The target is the protein component of ribonuclease P, the enzyme that trims precursor tRNAs, from Limosilactobacillus fermentum. The binder is a nanobody.

Target sequence: MKKSYRIKKESDFQRVFETHNSVANHKFVIYQMQKPNQPHFRVGISVGKKVGNAVQRGWVKRRIRQTLLEVKPELKQDVDFLVIARKSAADLSMKEIKKNLVHALTLAHLFEEK

Starting nanobody: DVQLVESGGGLVQAGGSLRLSCAASGFTFSDYYMYWGRQAPGKGREWVSGIIDSGDTIAYASSVKGRFTISRDNAKNTLYLQMNNLKPEDTALYYCARQALIFGRGSIRRLIHWGQGTQVTVSS

Modelled complex:
């Protein structure tokens, strides 16, 4: 995913988090903030130490990025959002990460609806 | 043919409870993520709750968390929504929905089949 789609500044990340506008399933928490006139979405990904060691956290983060890349054309554009992996995401296969993340994004209203 | 038939809606006073059911047929129910959505008059459709195929992972919209409980019975091909402490803002047409994921080359798309809905009206 291009760097322009990533939330880079810690202050921007904190701003989304502080909206308290969140939806969670057992595996992921999604925070979001409306960004009118933004040309495309930006996403921040957080995989904390309770998910596992650096290798396992890297694996989970990479799978989240892959899933986001695969759903990118269907996502709303005028938003900043955060994907936060919960401890239970550590045990998920790639297929389970895709299913559970799409589930959380759906409930967060982050897909364009026709 | 995929068929989703909701029932259990009605008129209820604020603070009351209702239990919605969705009977599913025409597909292997246990293979699919299921959702409840709702649409209030003059507003867009919003997701209320979702449950994965195994039932182990559940999510709720913040507006209903702690008041609504989604469940499924894969043996009976039925999805449920227990709604407690109902508020006038919960007034809406409630839909059962099946989400299927379509995997393409480097892509994931959602295919949503909606039921016809059951009306819930909460009076003050």
């Amino acid at each position: 995913m291009k760097k322009s789609y990533r939330i880079k500044k810690e202050s921007d990340f904190q701003r989304v988090f502080e909206t308290h506008n969140s939806v969670a399933n057992h595996k992921f928490v999604i925070y979001q903030m409306q960004k009118p006139n933004q040309p495309h979405f930006r996403v921040g990904i957080s995989v904390g130490k309770k998910v596992g060691n650096a290798v396992q956290r890297g694996w989970v983060k990479r799978r989240i990025r892959q899933t986001l890349l695969e759903v990118k054309p269907e996502l709303k554009q005028d938003v900043d959002f955060l994907v936060i992996a919960r401890k239970s995401a550590a045990d998920l296969s790639m297929k389970e990460i895709k299913k559970n993340l799409v589930h959380a994004l759906t409930l967060a209203h982050l897909f364009e609806e026709k | 043919d995929v068929q989703l038939v909701e029932s259990g809606g009605g008129l209820v006073q604020a603070g009351g409870s209702l239990r919605l059911s969705c009977a599913a047929s025409g597909f292997t129910f246990s293979d699919y993520y299921m959702y409840w959505g709702r649409q209030a008059p003059g507003k867009g459709r919003e997701w209320v709750s979702g449950i994965i195929d195994s039932g182990d992972t559940i999510a709720y919209a913040s507006s209903v968390k702690g008041r609504f409980t989604i469940s499924r019975d894969n043996a009976k091909n039925t999805l449920y929504l227990q709604m407690n402490n109902l508020k006038p803002e919960d007034t809406a047409l409630y839909y059962c929905a099946r989400q299927a994921l379509i995997f393409g080359r480097g892509s994931i798309r959602r295919l949503i089949h909606w039921g016809q809905g059951t009306q819930v009206t909460v009076s003050s």

The site centres on a target helix carrying K99, H103, T106 and L107, flanked by a strand and loop around N25 and H26 and another helix bearing E70 and V71. Numbering is sequential along each chain and follows no antibody scheme. All structures and binding effects here are computed; nothing has been measured. Each candidate makes replacements in the nanobody and is compared with the parent sequence, the best design so far.

## Candidate 1

What happens with A59I in CDR2 and R110Y in CDR3?

Result: The candidate ranks far lower. In the parent sequence, A59 rests against the target's N25 and L107, and R110 against its V102 and F111. Isoleucine adds bulk and tyrosine removes a charge, but no reliable model of the complex shows which matters.

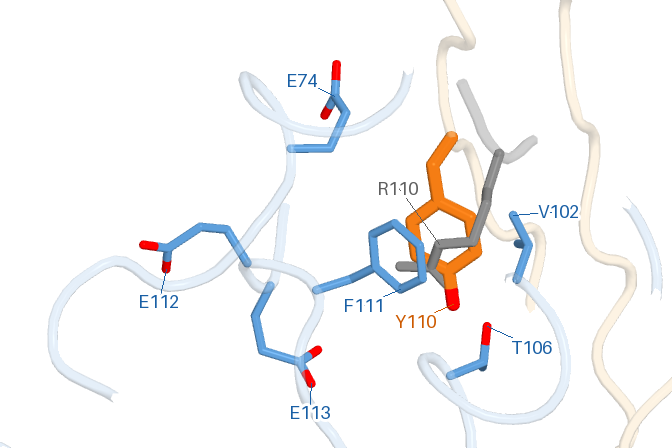
R110Y near target V102, F111 and E113, with the old side chain gray, the new one orange and target residues blue. The close-ups each come from a single predicted structure, whose polar contacts are dashed; the description keeps to bonds found in a majority of the models.

## Candidate 2

How does CDR3 take two aromatic rings, G106Y and I108F?

Result: It ranks lower. G106 only grazes target E70, while I108 forms a backbone-to-backbone hydrogen bond with E70 and lies against target E70, V71 and K98. The rings may crowd this patch, though their placement is uncertain.

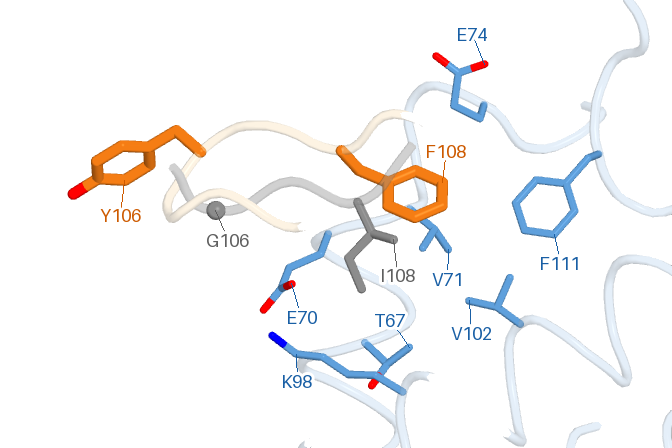
I108F and G106Y near target E70, V71 and K98.

## Candidate 3

What if two CDR2 isoleucines turn polar, through I52H and I58S?

Result: This pair ranks much lower. I52 just brushes the target's N100 and H103, and I58 its A24, N25, H26 and H103. Such faint contacts do not explain the drop, and the candidate has no dependable bound structure.

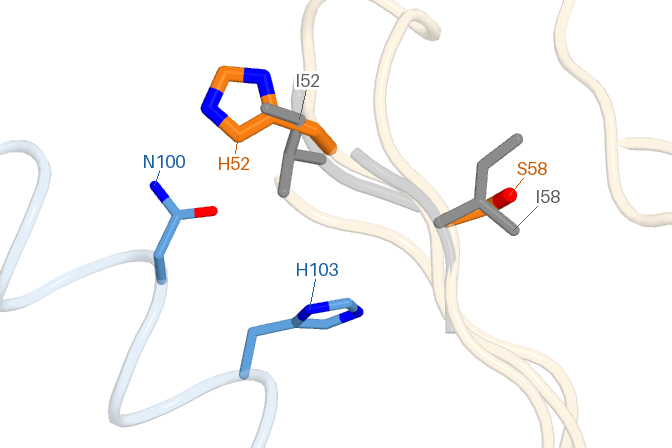
I52H and I58S, overlaid on the parent's pose, near target N100 and H103.

## Candidate 4

Where do Y33D in CDR1 and G50F in CDR2 leave the design?

Result: Lower than the parent sequence. Y33 lies against target K99 and H103, and the backbone of G50 hydrogen-bonds to H103. Aspartate gives up a broad ring, while phenylalanine adds one where space may be short. The new contacts are unresolved.

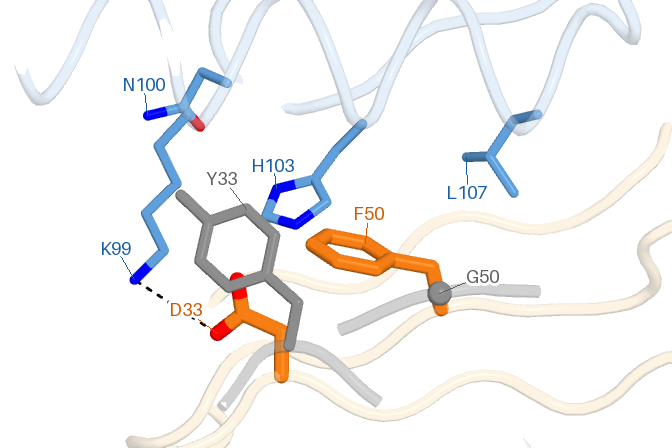
Y33D and G50F near target K99, H103 and L107.

## Candidate 5

What comes of pairing G50W with R110L?

Result: The design ranks far lower. Tryptophan puts the largest side chain where glycine's backbone meets target H103, and leucine shortens the reach toward target V102 and F111. Either could disturb the fit, and no clear binding arrangement emerges.

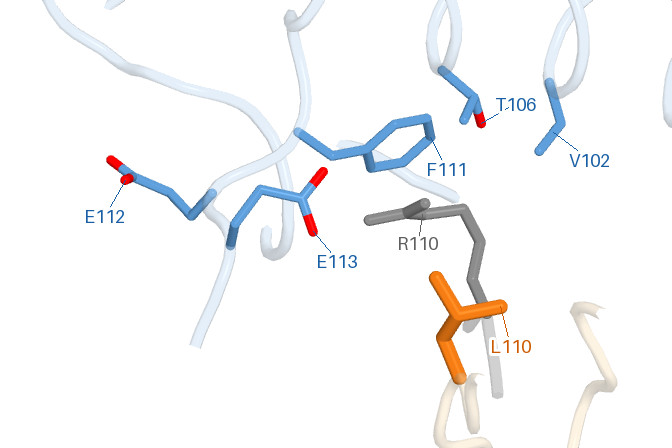
R110L, overlaid on the parent's pose, near target V102 and F111.

## Candidate 6

How do Y35H in CDR1 and I108F fare together?

Result: They rank much lower. Y35 covers H103, T106 and L107 on the target's central helix. The smaller, more polar histidine may cover them less well, while phenylalanine again adds bulk near target V71. The modelled complex is too uncertain to confirm either idea.

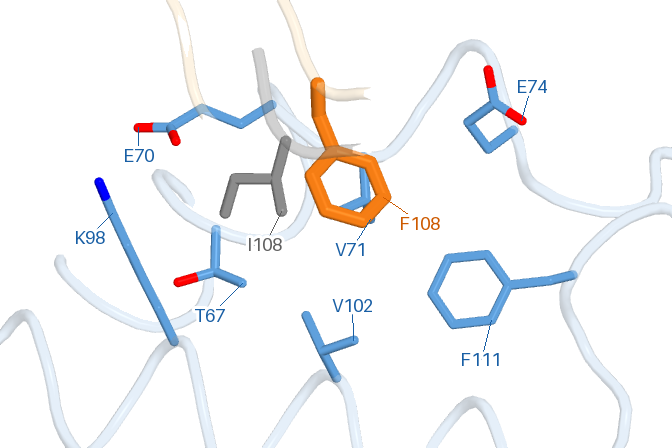
I108F near target E70, V71 and V102.

## Candidate 7

What is the effect of T57S in CDR2 with I108Y?

Result: The candidate ranks lower. T57 leans on target N25, and serine has one less methyl group to offer. Tyrosine may fit poorly where isoleucine meets target E70, V71 and K98, although neither new side chain can be placed reliably.

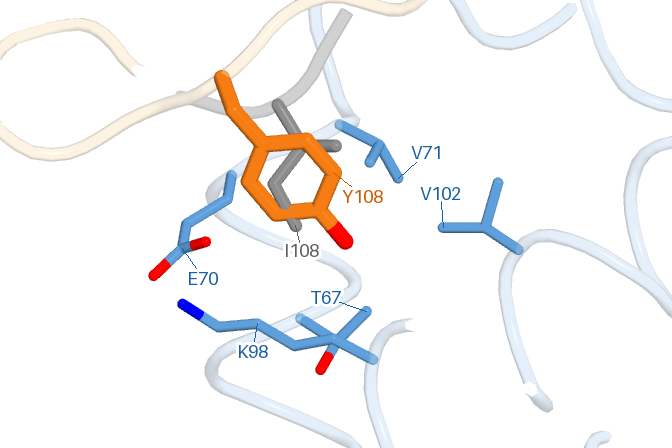
I108Y near target E70, V71 and K98.

## Candidate 8

What do the small polar side chains of Y35T and A59N do?

Result: The ranking is far lower. Both Y35 and A59 contact target L107, so removing the ring and adding an amide plausibly spoils the nonpolar cover over that leucine. No trustworthy pose is available to check this.

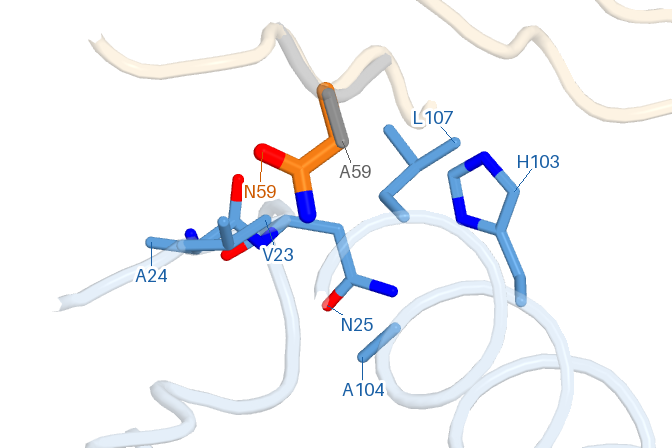
A59N, overlaid on the parent's pose, near target N25 and L107.

## Candidate 9

How does the design respond to Y33F with T57N?

Result: It ranks far higher and becomes the parent sequence. F33 keeps tyrosine's contacts with target K99 and H103, so the hydroxyl appears dispensable. Where T57 lay against target N25, N57 also reaches H26, hydrogen-bonding to that residue's backbone and to target N100. The backbone of the nanobody's D56 gains a hydrogen bond to H26 as well.

Asparagine's amide can both donate and accept hydrogen bonds, which suits a position between the target's loop and helix. That is a plausible source of the gain, but neither replacement is tested alone.

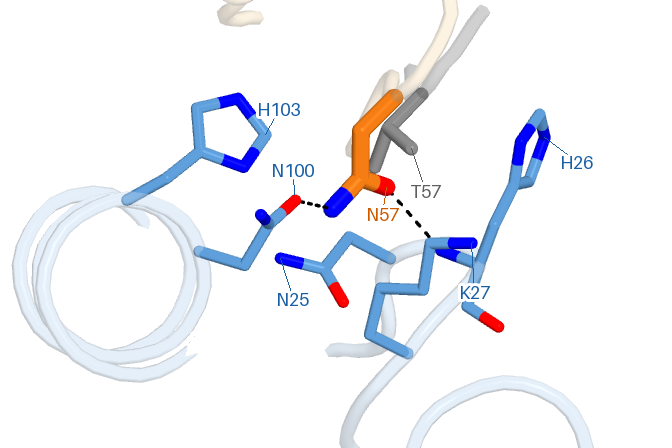
T57N near target N25, H26 and N100.

## Candidate 10

What follows from A59W and G106N?

Result: This combination ranks far lower. W59 keeps alanine's contact with target L107 but trades N25 for V23, while N106, like glycine, merely skims target E70. The nanobody's Y35 and W47 gain hydrogen bonds to target H103 and the T106 backbone, respectively. However, backbone hydrogen bonds disappear from W47 to target H109, and from G50 and I51 to H103. The large ring may be shifting this face of the nanobody.

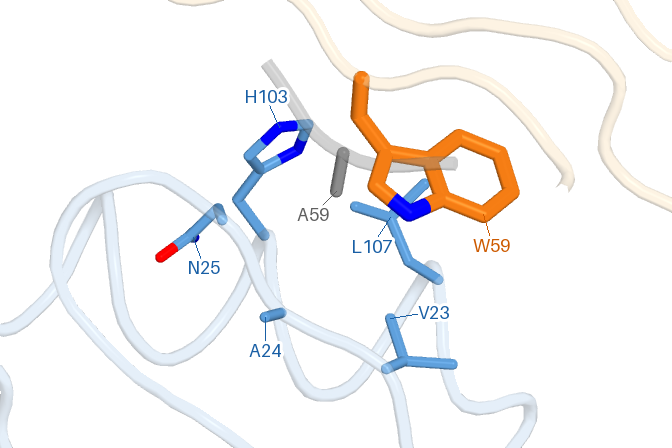
A59W near target V23, N25 and L107.

## Candidate 11

What if neighbouring CDR2 residues shrink, with I51V and I52S?

Result: The candidate ranks higher, and both replacements enter the parent sequence. Before, the backbone of I51 hydrogen-bonds to target H103 and I52 presses against it; afterward, both positions touch it only lightly. These reduced contacts do not explain the gain, though smaller side chains might let the loop settle more comfortably.

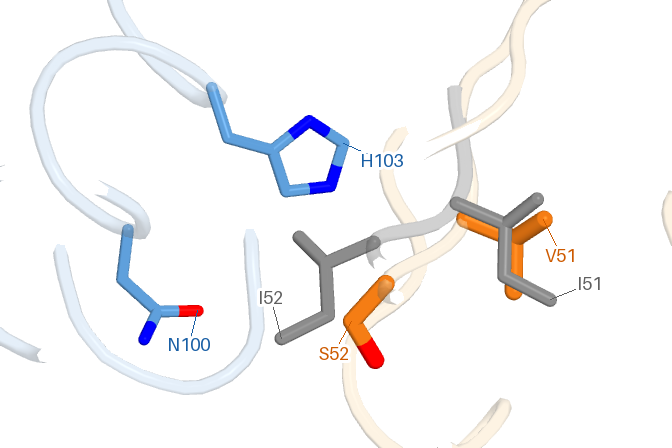
I52S and I51V near target N100 and H103.

## Candidate 12

How do G106K and I108V compare with the parent sequence?

Result: They rank lower. Like glycine, K106 hardly reaches target E70, and it forms no salt bridge. V108 preserves the backbone hydrogen bond to E70 and the packing against target E70 and V71, but loses K98. Valine may be one carbon too short, although the lysine could also contribute.

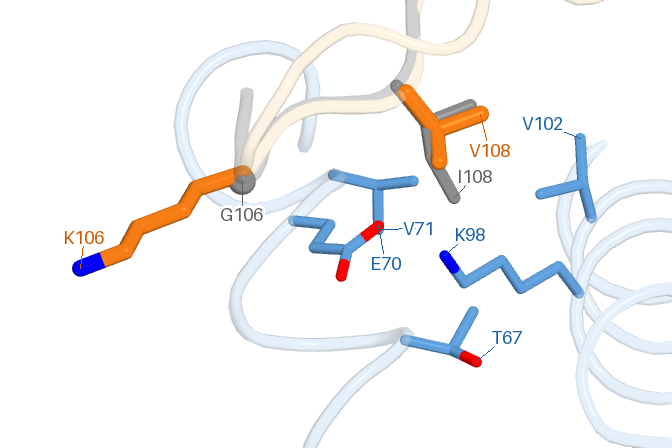
I108V and G106K near target E70, V71 and K98.

## Candidate 13

What about two lysines, G50K and I108K?

Result: The design ranks much lower. G50 now sits lightly against target H103 and L107, and I108 still meets E70, V71 and K98. Long, charged side chains are probably costly to bury at these partly nonpolar spots, but the prediction settles on no clear pose.

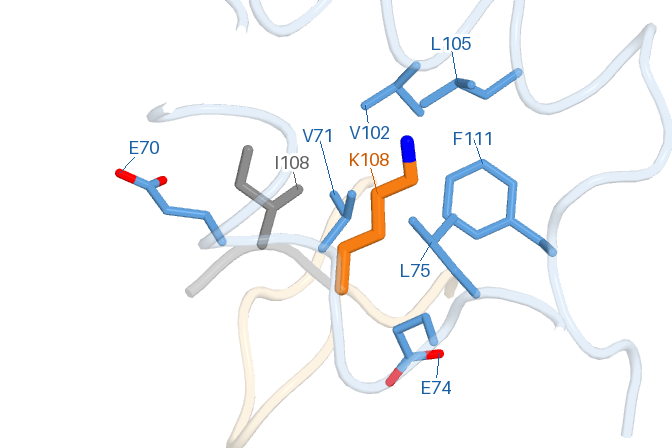
I108K, overlaid on the parent's pose, near target E70, V71 and E74.

## Candidate 14

Where does F33L with R110H land?

Result: Far lower in the ranking. In the parent sequence, F33 spans target K99, N100 and H103, and R110 now forms a salt bridge with target E113 besides touching V102 and F111. Leucine lacks the flat ring, and histidine is shorter than arginine and mostly neutral. Either loss could matter, as the new interface is undefined.

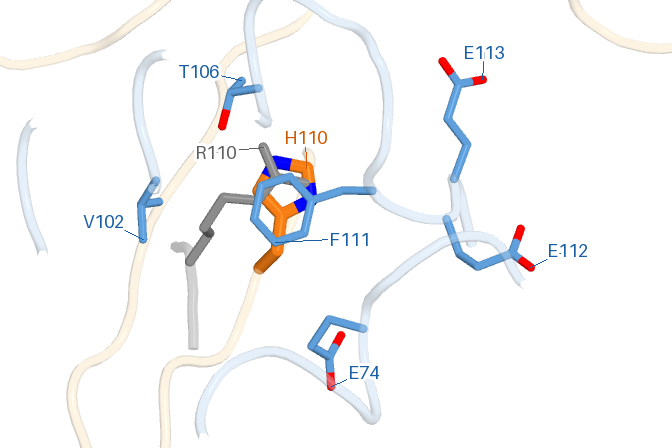
R110H near target V102, F111 and E113.

## Candidate 15

What changes with N57D and S107G?

Result: This candidate ranks far lower. D57 retains the contacts with target N25 and H26, including the hydrogen bond to the H26 backbone, and adds a salt bridge to target K27. It loses the hydrogen bond to target N100 and one from its own backbone to H103. Position 107 only brushes target E70 either way. The neutral amide's network may be worth more than the charge pair, though glycine could also loosen CDR3.

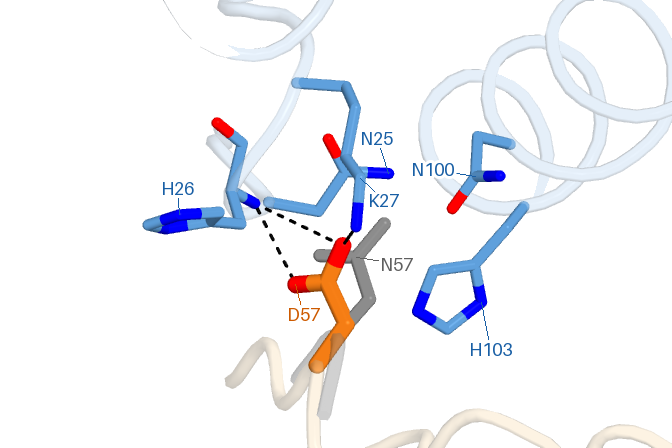
N57D near target H26, K27 and N100.

## Candidate 16

How does G50Q work alongside I108H?

Result: The pair ranks much lower. Glutamine adds bulk beside target H103 and L107, and histidine puts a polar ring where isoleucine meets target V71. Crowding and poorer nonpolar packing are reasonable guesses, given the lack of a reliable bound model.

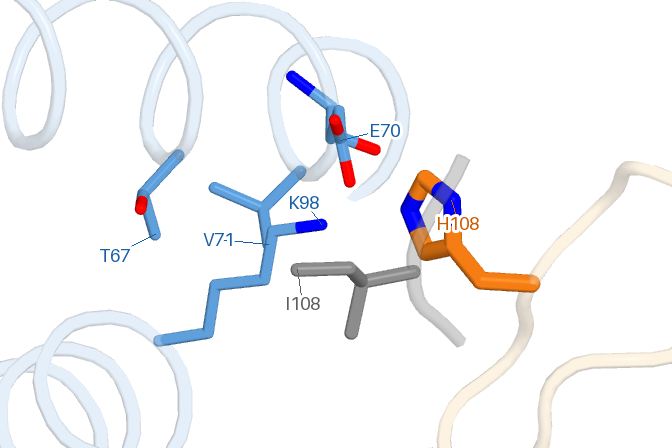
I108H, overlaid on the parent's pose, near target E70, V71 and K98.

## What the predictions favor

The best design overall is candidate 11, which carries Y33F, I51V, I52S and T57N. It ranks far higher than the start and has a confidently predicted interface.

Final nanobody: DVQLVESGGGLVQAGGSLRLSCAASGFTFSDYFMYWGRQAPGKGREWVSGVSDSGDNIAYASSVKGRFTISRDNAKNTLYLQMNNLKPEDTALYYCARQALIFGRGSIRRLIHWGQGTQVTVSS

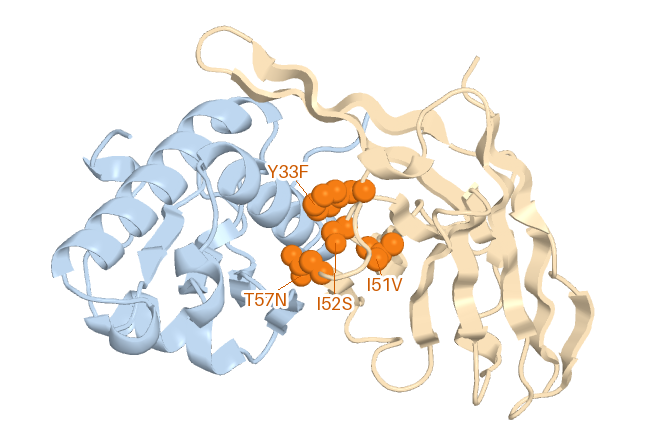
The final complex, with the target pale blue, the nanobody pale orange and side chains that differ from the start as orange spheres.

The predictions favor aromatic cover along the target's central helix. The nanobody's F33 meets K99, N100 and H103, while Y35 and framework residue W47 share T106 and L107. Nanobody Q99 adds a hydrogen bond to target T106, and its L101 and F103 supply nonpolar contacts around target V102 and K98.

At the edges, they favor a neutral amide at nanobody position 57 to link target H26 and N100, isoleucine at 108 to span E70, V71 and K98, and arginine at 110 to lie along V102 and F111 and pair with E113. Elsewhere in CDR2, small residues fare best: G50, V51, S52 and A59.

The changes to avoid, by these predictions, are added bulk at nanobody positions 50 and 59, loss of the ring at 33, smaller residues at 35, aspartate at 57, rings or charge at 108, and loss of arginine at 110. Because every candidate changes two positions, these preferences are inferences, best supported where several different replacements point the same way.